# Fitting a minibinder to an Aeromonas repeat protein

A tryptophan near the target's C terminus offers its broad ring at one end of a largely helical site lined with leucines and arginines. The target is a tetratricopeptide repeat protein from Aeromonas, possibly a single domain, and the binder has 68 residues forming two helices. All structures and binding effects here are computed, not measured.

Target sequence: MEQLQNLKAEGRIEEARQHGLLQLAEHPQDAELHYEVAGLHDNLGREAQAILLYQRAIALGLTGEALRGAWLGLGAPQSSTWRRWRP

Starting binder: PSEEQQTREDLISELLIIAVIRDKERIAQRMMKNGAPPEDVEEVLREVPGLKRQLKRAIRKRLRRARQ

A model of the two together, with the target as the first chain:
């Protein structure tokens, strides 16, 4: 996470994306990490991967502002029962 | 990106698709156990067939590249 934030702060987004994928392999249950890596994919126009990562982050129990950000990234924040029944 | 890096990214992507499918199936099971209306369960599962097709395409693409 530390190196990921450094790369992001330096504007090295593609490197941050690649580092984030390695971090996900080590922390496959980390909701916040999935959200962060989703945003990196989104910034780089990798929308299909971003969608999967946002959905996974939400399923893993993302909360707060990050949850709202993930819903916005998915483009369908309140259209259904999903909010009532999510974990 | 190296050939090894590309393969790793492909496998991570395929595992993500699998995980999302399992998430939706788990959520639908919980909804049914808790008495959710059938239409709400159907909404959660609506994306699953598309996700399965996406997975098949991703696997075929990776195997085709490996054959080269």
């Amino acid at each position: 996470m530390e190196q990921l934030q450094n790369l992001k702060a330096e504007g090295r987004i593609e490197e941050a994306r690649q580092h984030g994928l390695l971090q996900l392999a080590e922390h496959p249950q980390d909701a916040e990490l999935h959200y962060e890596v989703a945003g990196l994919h989104d910034n780089l126009g990798r929308e299909a991967q971003a969608i999967l990562l946002y959905q996974r982050a939400i399923a893993l129990g993302l909360t707060g502002e990050a949850l709202r950000g993930a819903w916005l990234g998915l483009g369908a924040p309140q259209s259904s029962t999903w909010r009532r029944w999510r974990p | 990106p190296s050939e090894e890096q590309q393969t790793r990214e492909d496998l991570i992507s395929e595992l993500l698709i699998i995980a999302v499918i399992r998430d939706k199936e788990r959520i639908a099971q919980r909804m049914m156990k808790n008495g959710a209306p059938p239409e709400d369960v159907e909404e959660v599962l609506r994306e699953v067939p598309g996700l399965k097709r996406q997975l098949k395409r991703a696997i075929r693409k990776r195997l085709r590249r490996a054959r080269q």

Each design makes substitutions in the parent, the best binder so far.

## Design 1

Problem: Where does N34E+K56R+L63K stand against the starting binder?

Solution: Ahead in predicted binding, so it becomes the parent. N34 only grazes target W85, whereas the longer E34 rests against it. Binder positions 56 and 63 make no lasting contact before or after. The added packing may help, but no substitution is tested alone.

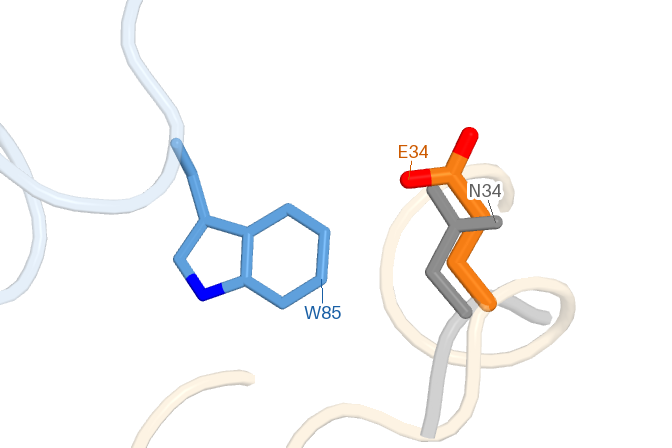
N34E beside target W85, with the old side chain gray, the new one orange and target residues blue. Only one of the repeated predictions is pictured each time, with dashes for its possible hydrogen bonds; the description keeps to bonds found in a majority of the models.

## Design 2

Problem: Would I12Y+R30F+E47N tighten or loosen the grip?

Solution: Loosen it greatly, the prediction says. In the parent, I12 lies against target L21, while R30 and E47 hydrogen-bond to the target's W85 backbone and Q55, respectively. The variant cannot be placed reliably, leaving the cause open.

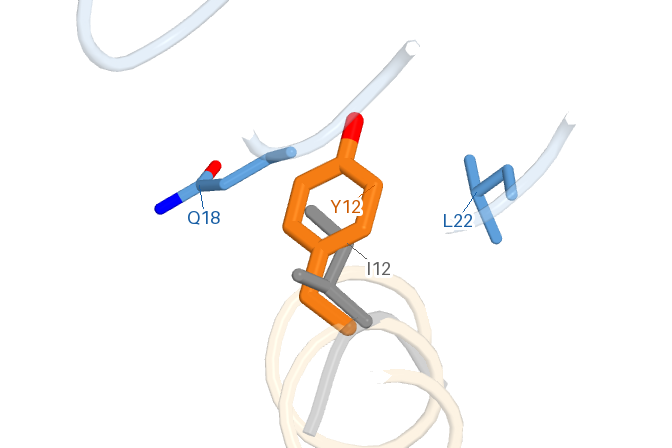
I12Y near target Q18 and L22, with the old binder laid onto the new pose.

## Design 3

Problem: What verdict does S13T+V48I earn?

Solution: Favourable; predicted binding goes up, and both substitutions are kept. S13 brushes target Q49, and T13, with its extra methyl, also brushes target L52. Binder position 48 still has no steady partner. Elsewhere, binder L16 leaves target R56 and binder R30 loses its bond to the target's W85 backbone, so the contacts hardly explain the gain.

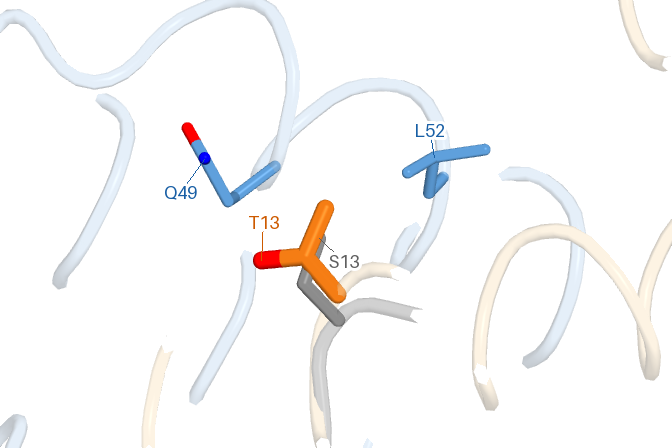
S13T beside target Q49 and L52.

## Design 4

Problem: How does R30D+M31W affect the bound state?

Solution: Its modelled stability is about the same, and the parent stays. D30 gives up arginine's hydrogen bond to the target's R86 backbone. W31 covers target W85 as methionine does, and binder P37 joins it, perhaps offsetting the loss.

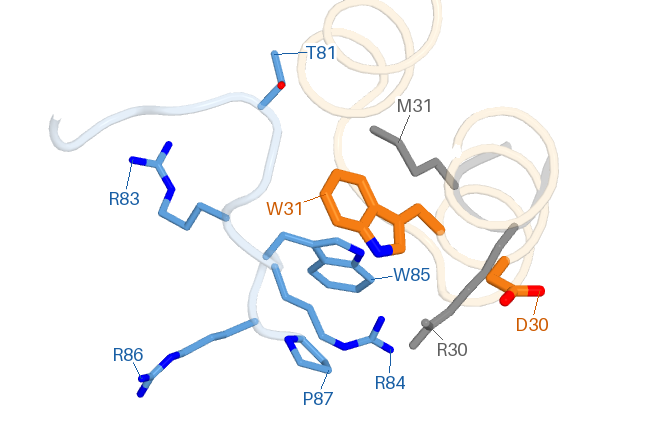
R30D+M31W with target T81 and R83 through P87.

## Design 5

Problem: Does I17L+A19G+M31H improve affinity?

Solution: No, predicted affinity drops sharply. L17 still meets target L52, but G19 scarcely reaches target R56, and H31 trades packing on target W85 for a hydrogen bond to the target's R84 backbone. The binder shifts, gaining hydrogen bonds to target Q18 and Q49 while its A36 leaves W85. Lost packing and glycine's flexibility within a helix may both contribute.

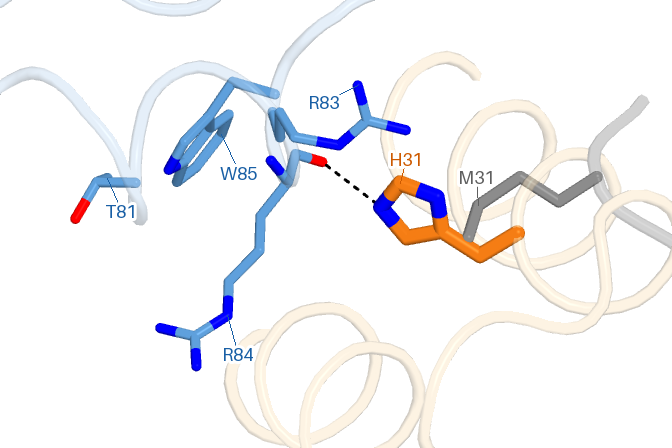
M31H with target T81, R83, R84 and W85.

## Design 6

Problem: Where does V20P+K24R stand relative to the parent?

Solution: Far behind in predicted binding. The parent's V20 nestles against target L52 and Q55, while its K24 skims target Q55 and W82. No dependable complex emerges for the variant. Proline lacks the backbone hydrogen a helix needs and plausibly distorts the first helix, though K24R is not ruled out.

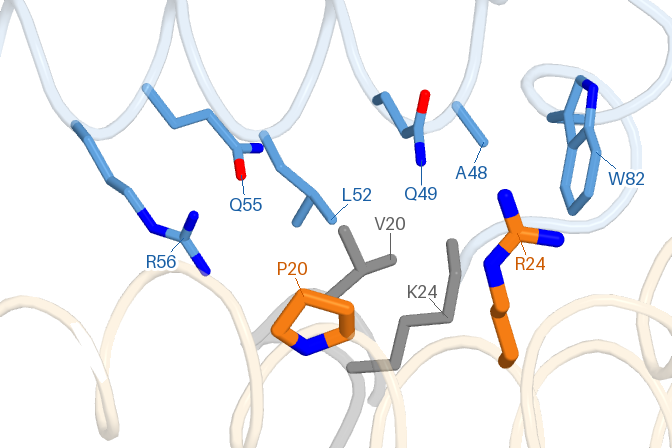
V20P+K24R near target L52, Q55, R56 and W82.

## Design 7

Problem: Would V20Y+R26W+E47F tighten or loosen the grip?

Solution: The modelled grip loosens severely. Aromatic rings replace the valine on target L52 and Q55, the glutamate bonded to Q55, and an arginine near the like charge of target R56. Any relief from repulsion seems outweighed, but the variant's position is too uncertain to show how.

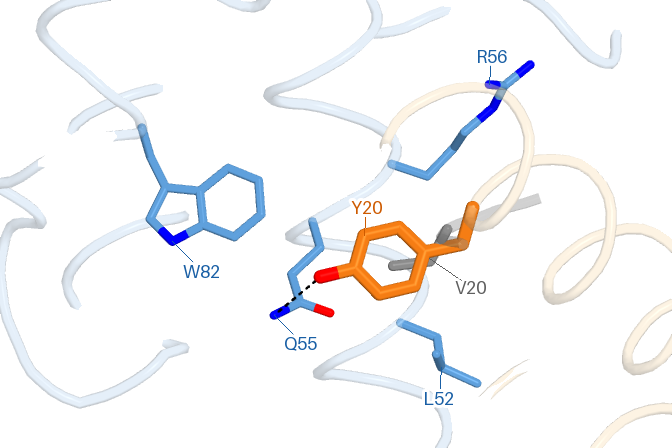
V20Y with target L52, Q55, R56 and W82.

## Design 8

Problem: What is the verdict on I12L+I27V?

Solution: Unfavourable; computed binding goes down. L12 retains contact with target L21, and V27 keeps target W82 while adding W85, R86 and P87. Binder V20, however, comes off target L52. That loss may matter, and touching more residues need not mean a better fit.

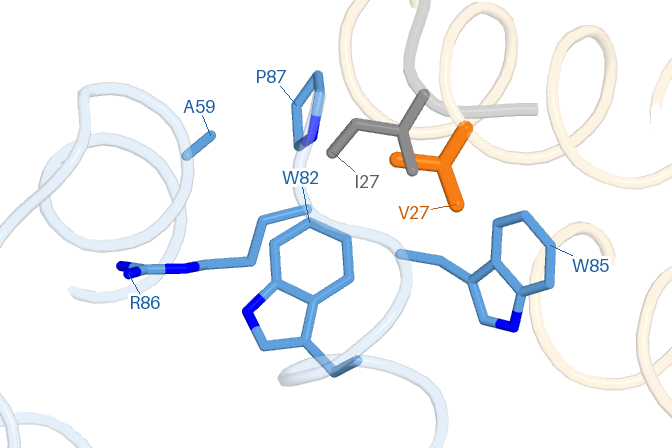
I27V with target A59, W82, W85, R86 and P87.

## Design 9

Problem: What does L16F+I17F+E43F do to the bound state?

Solution: It is predicted to be strongly destabilised, with no trustworthy arrangement. In the parent, L16 and I17 share target L52, L16 also meets target L53, and E43 hydrogen-bonds to target T81. Phenylalanines could crowd the leucine patch, and their side chains cannot supply that bond.

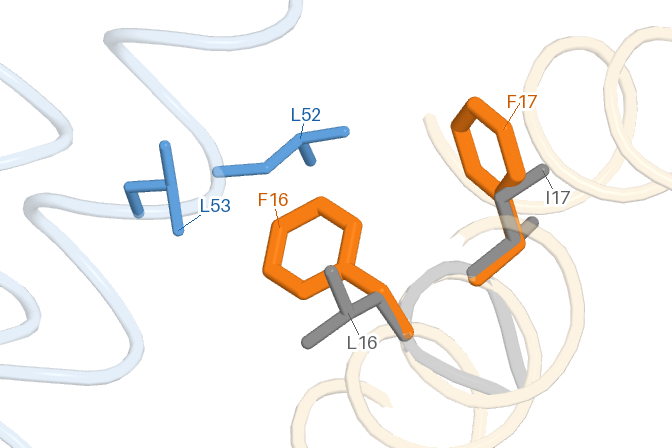
L16F+I17F at target L52 and L53, with the old binder laid onto the new pose.

## Design 10

Problem: Does Q5M+I27R+E47L raise affinity?

Solution: No, expected affinity drops. M5 settles against target Q18 and L22, where glutamine only grazes Q18. But R27 abandons target W82, and L47 cannot hydrogen-bond to target Q55. The binder moves, lifting its M31 and A36 off target W85. Losses around the tryptophans may outweigh the gain at the other end.

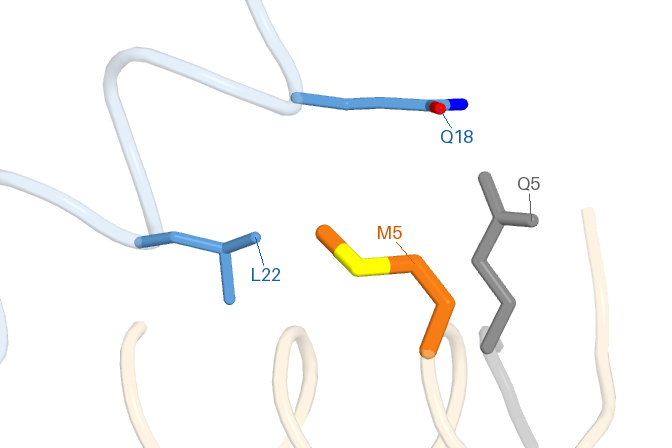
Q5M beside target Q18 and L22.

## Design 11

Problem: How does V20H+K24L compare with the parent?

Solution: Roughly level in predicted binding, so it is not kept. H20 exchanges valine's contacts with target L52 and Q55 for packing and hydrogen bonding with target R56. L24 sits more fully on target W82 than lysine does. Binder L16 moves from target L52 and L53 to the target's own L24. The trades appear to cancel.

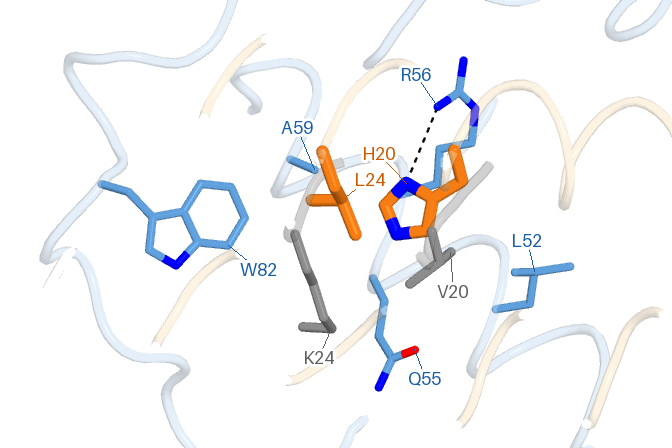
V20H+K24L with target L52, Q55, R56, A59 and W82.

## Design 12

Problem: Would D40K+E43Q tighten or loosen the grip?

Solution: Likely neither, by prediction, and the parent stands. K40 loses aspartate's salt bridge with target R84, Q43 loses the hydrogen bond to target T81, and binder M31 leaves target W85. The polar links may be worth little because water competes for them.

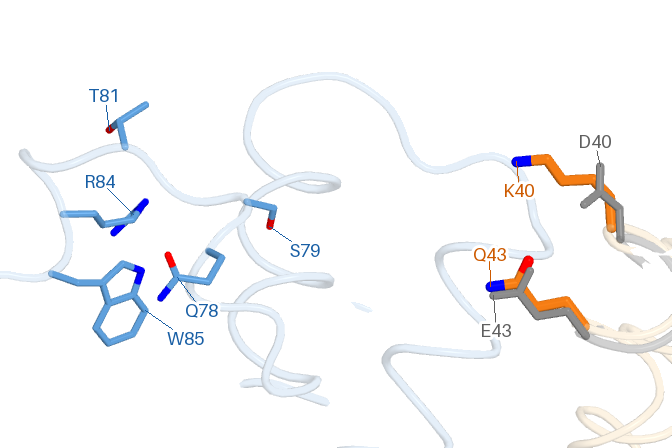
D40K+E43Q with target Q78, S79, T81, R84 and W85.

## Design 13

Problem: What verdict would you give D23Y+L51F?

Solution: Very unfavourable; predicted binding falls steeply, and no reliable placement is found. The parent's D23 lies against target R56 and A59 and forms a salt bridge with that arginine, while its L51 just reaches target L52. Losing the charge pair is a plausible cause, though either new ring could also crowd the interface.

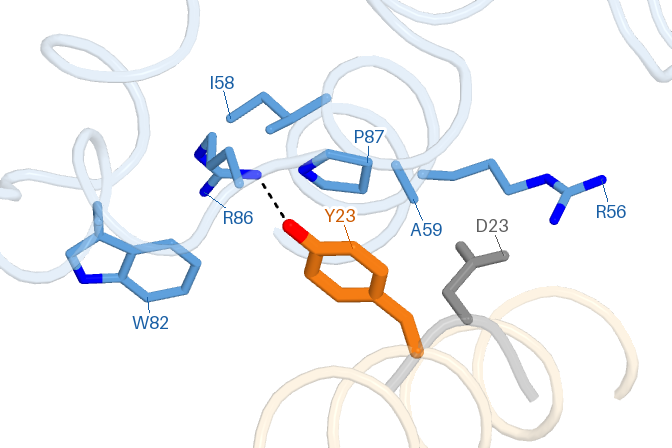
D23Y near target R56, I58, A59 and W82.

## Design 14

Problem: How does T13F+L15R affect the bound state?

Solution: The modelled complex is stabilised, and this design becomes the parent. Where threonine makes glancing contact, F13 spreads across target L21, H41, Q49 and L53. Binder position 15 has no steady partner either way. Binder L16 and V20 gain target R56, though V20 leaves target L52. The ring probably fills spare room, but L15R may contribute too.

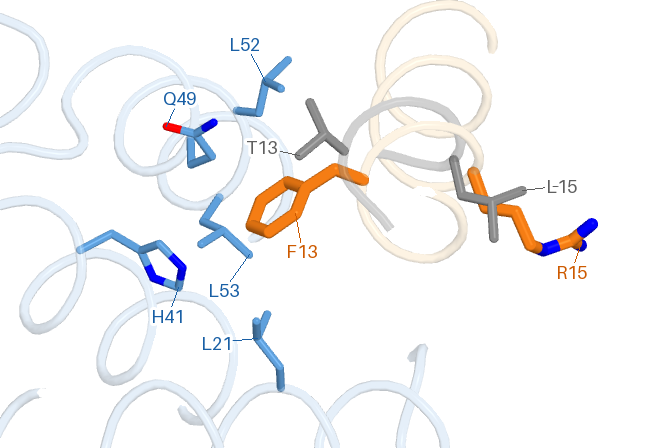
T13F+L15R with target L21, H41, Q49, L52 and L53.

## Design 15

Problem: Does I12L+A19V improve affinity?

Solution: No, predicted affinity is about steady, and the parent remains. L12 and V19 preserve the contacts with target L21 and R56, respectively, although binder V20 slips off R56. Tolerance of I12L here points toward I27V as the trouble in design 8, but the parents differ.

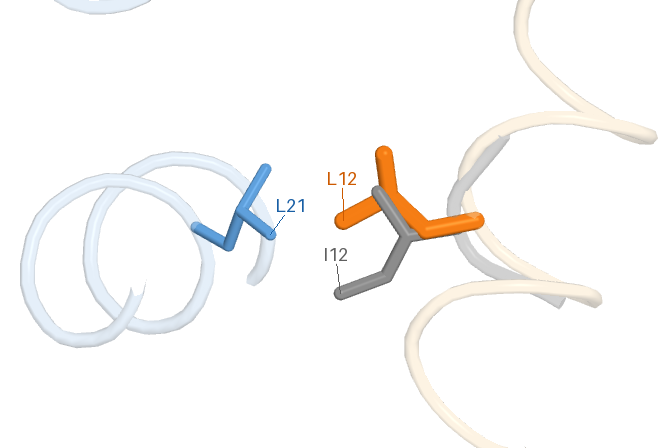
I12L beside target L21.

## Design 16

Problem: Where does I17M+R30E stand relative to the parent?

Solution: About level in computed binding, and neither substitution is kept. M17 takes over isoleucine's contact with target L52. E30 merely brushes target W85 and R86, losing arginine's hydrogen bonds to their backbone. As in design 4, such bonds seem dispensable.

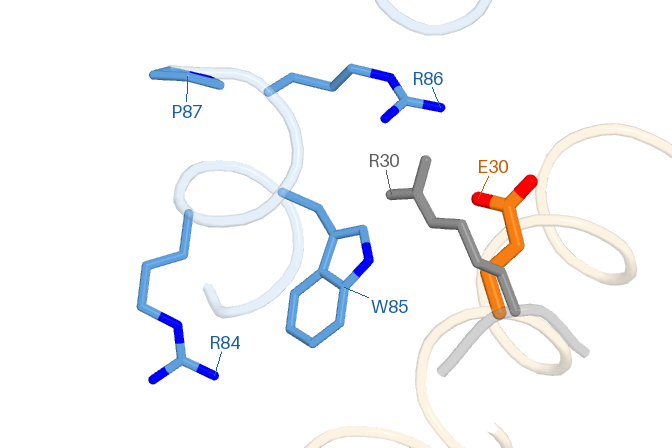
R30E with target R84, W85, R86 and P87.

## What this target wants

Design 14 is best overall, with predicted binding far above the start. It carries S13F+L15R+N34E+V48I+K56R+L63K.

Final binder: PSEEQQTREDLIFERLIIAVIRDKERIAQRMMKEGAPPEDVEEVLREIPGLKRQLRRAIRKRKRRARQ

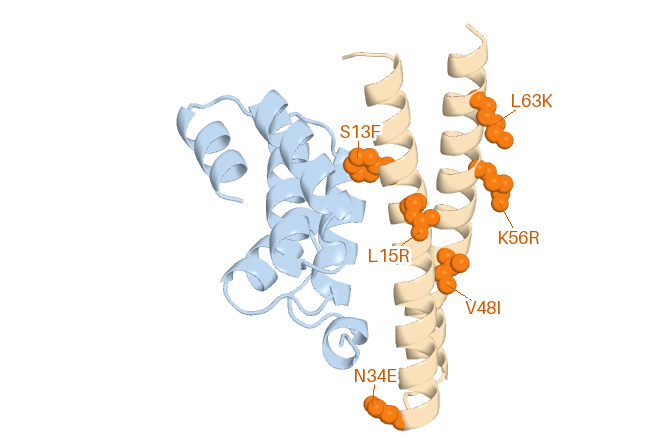
The final complex, with the target pale blue, the binder pale orange and side chains that differ from the start as orange spheres.

The predictions favour an unbroken first helix carrying most of the interface. It places phenylalanine at 13 against target L21, H41, Q49 and L53, aliphatic side chains at 12, 16 and 17 on the target's leucines, and aspartate at 23 opposite target R56. Farther along, they favour binder I27 on target W82, with binder M31, E34 and A36 around target W85. The polar contacts of binder positions 30, 40 and 43 look more negotiable.

Because substitutions come in groups, the warnings are inferences. The predictions discourage glycine at binder position 19, proline or tyrosine at 20 (although histidine is tolerated), tyrosine at 12 or 23, paired phenylalanines at 16 and 17, and valine or arginine at 27.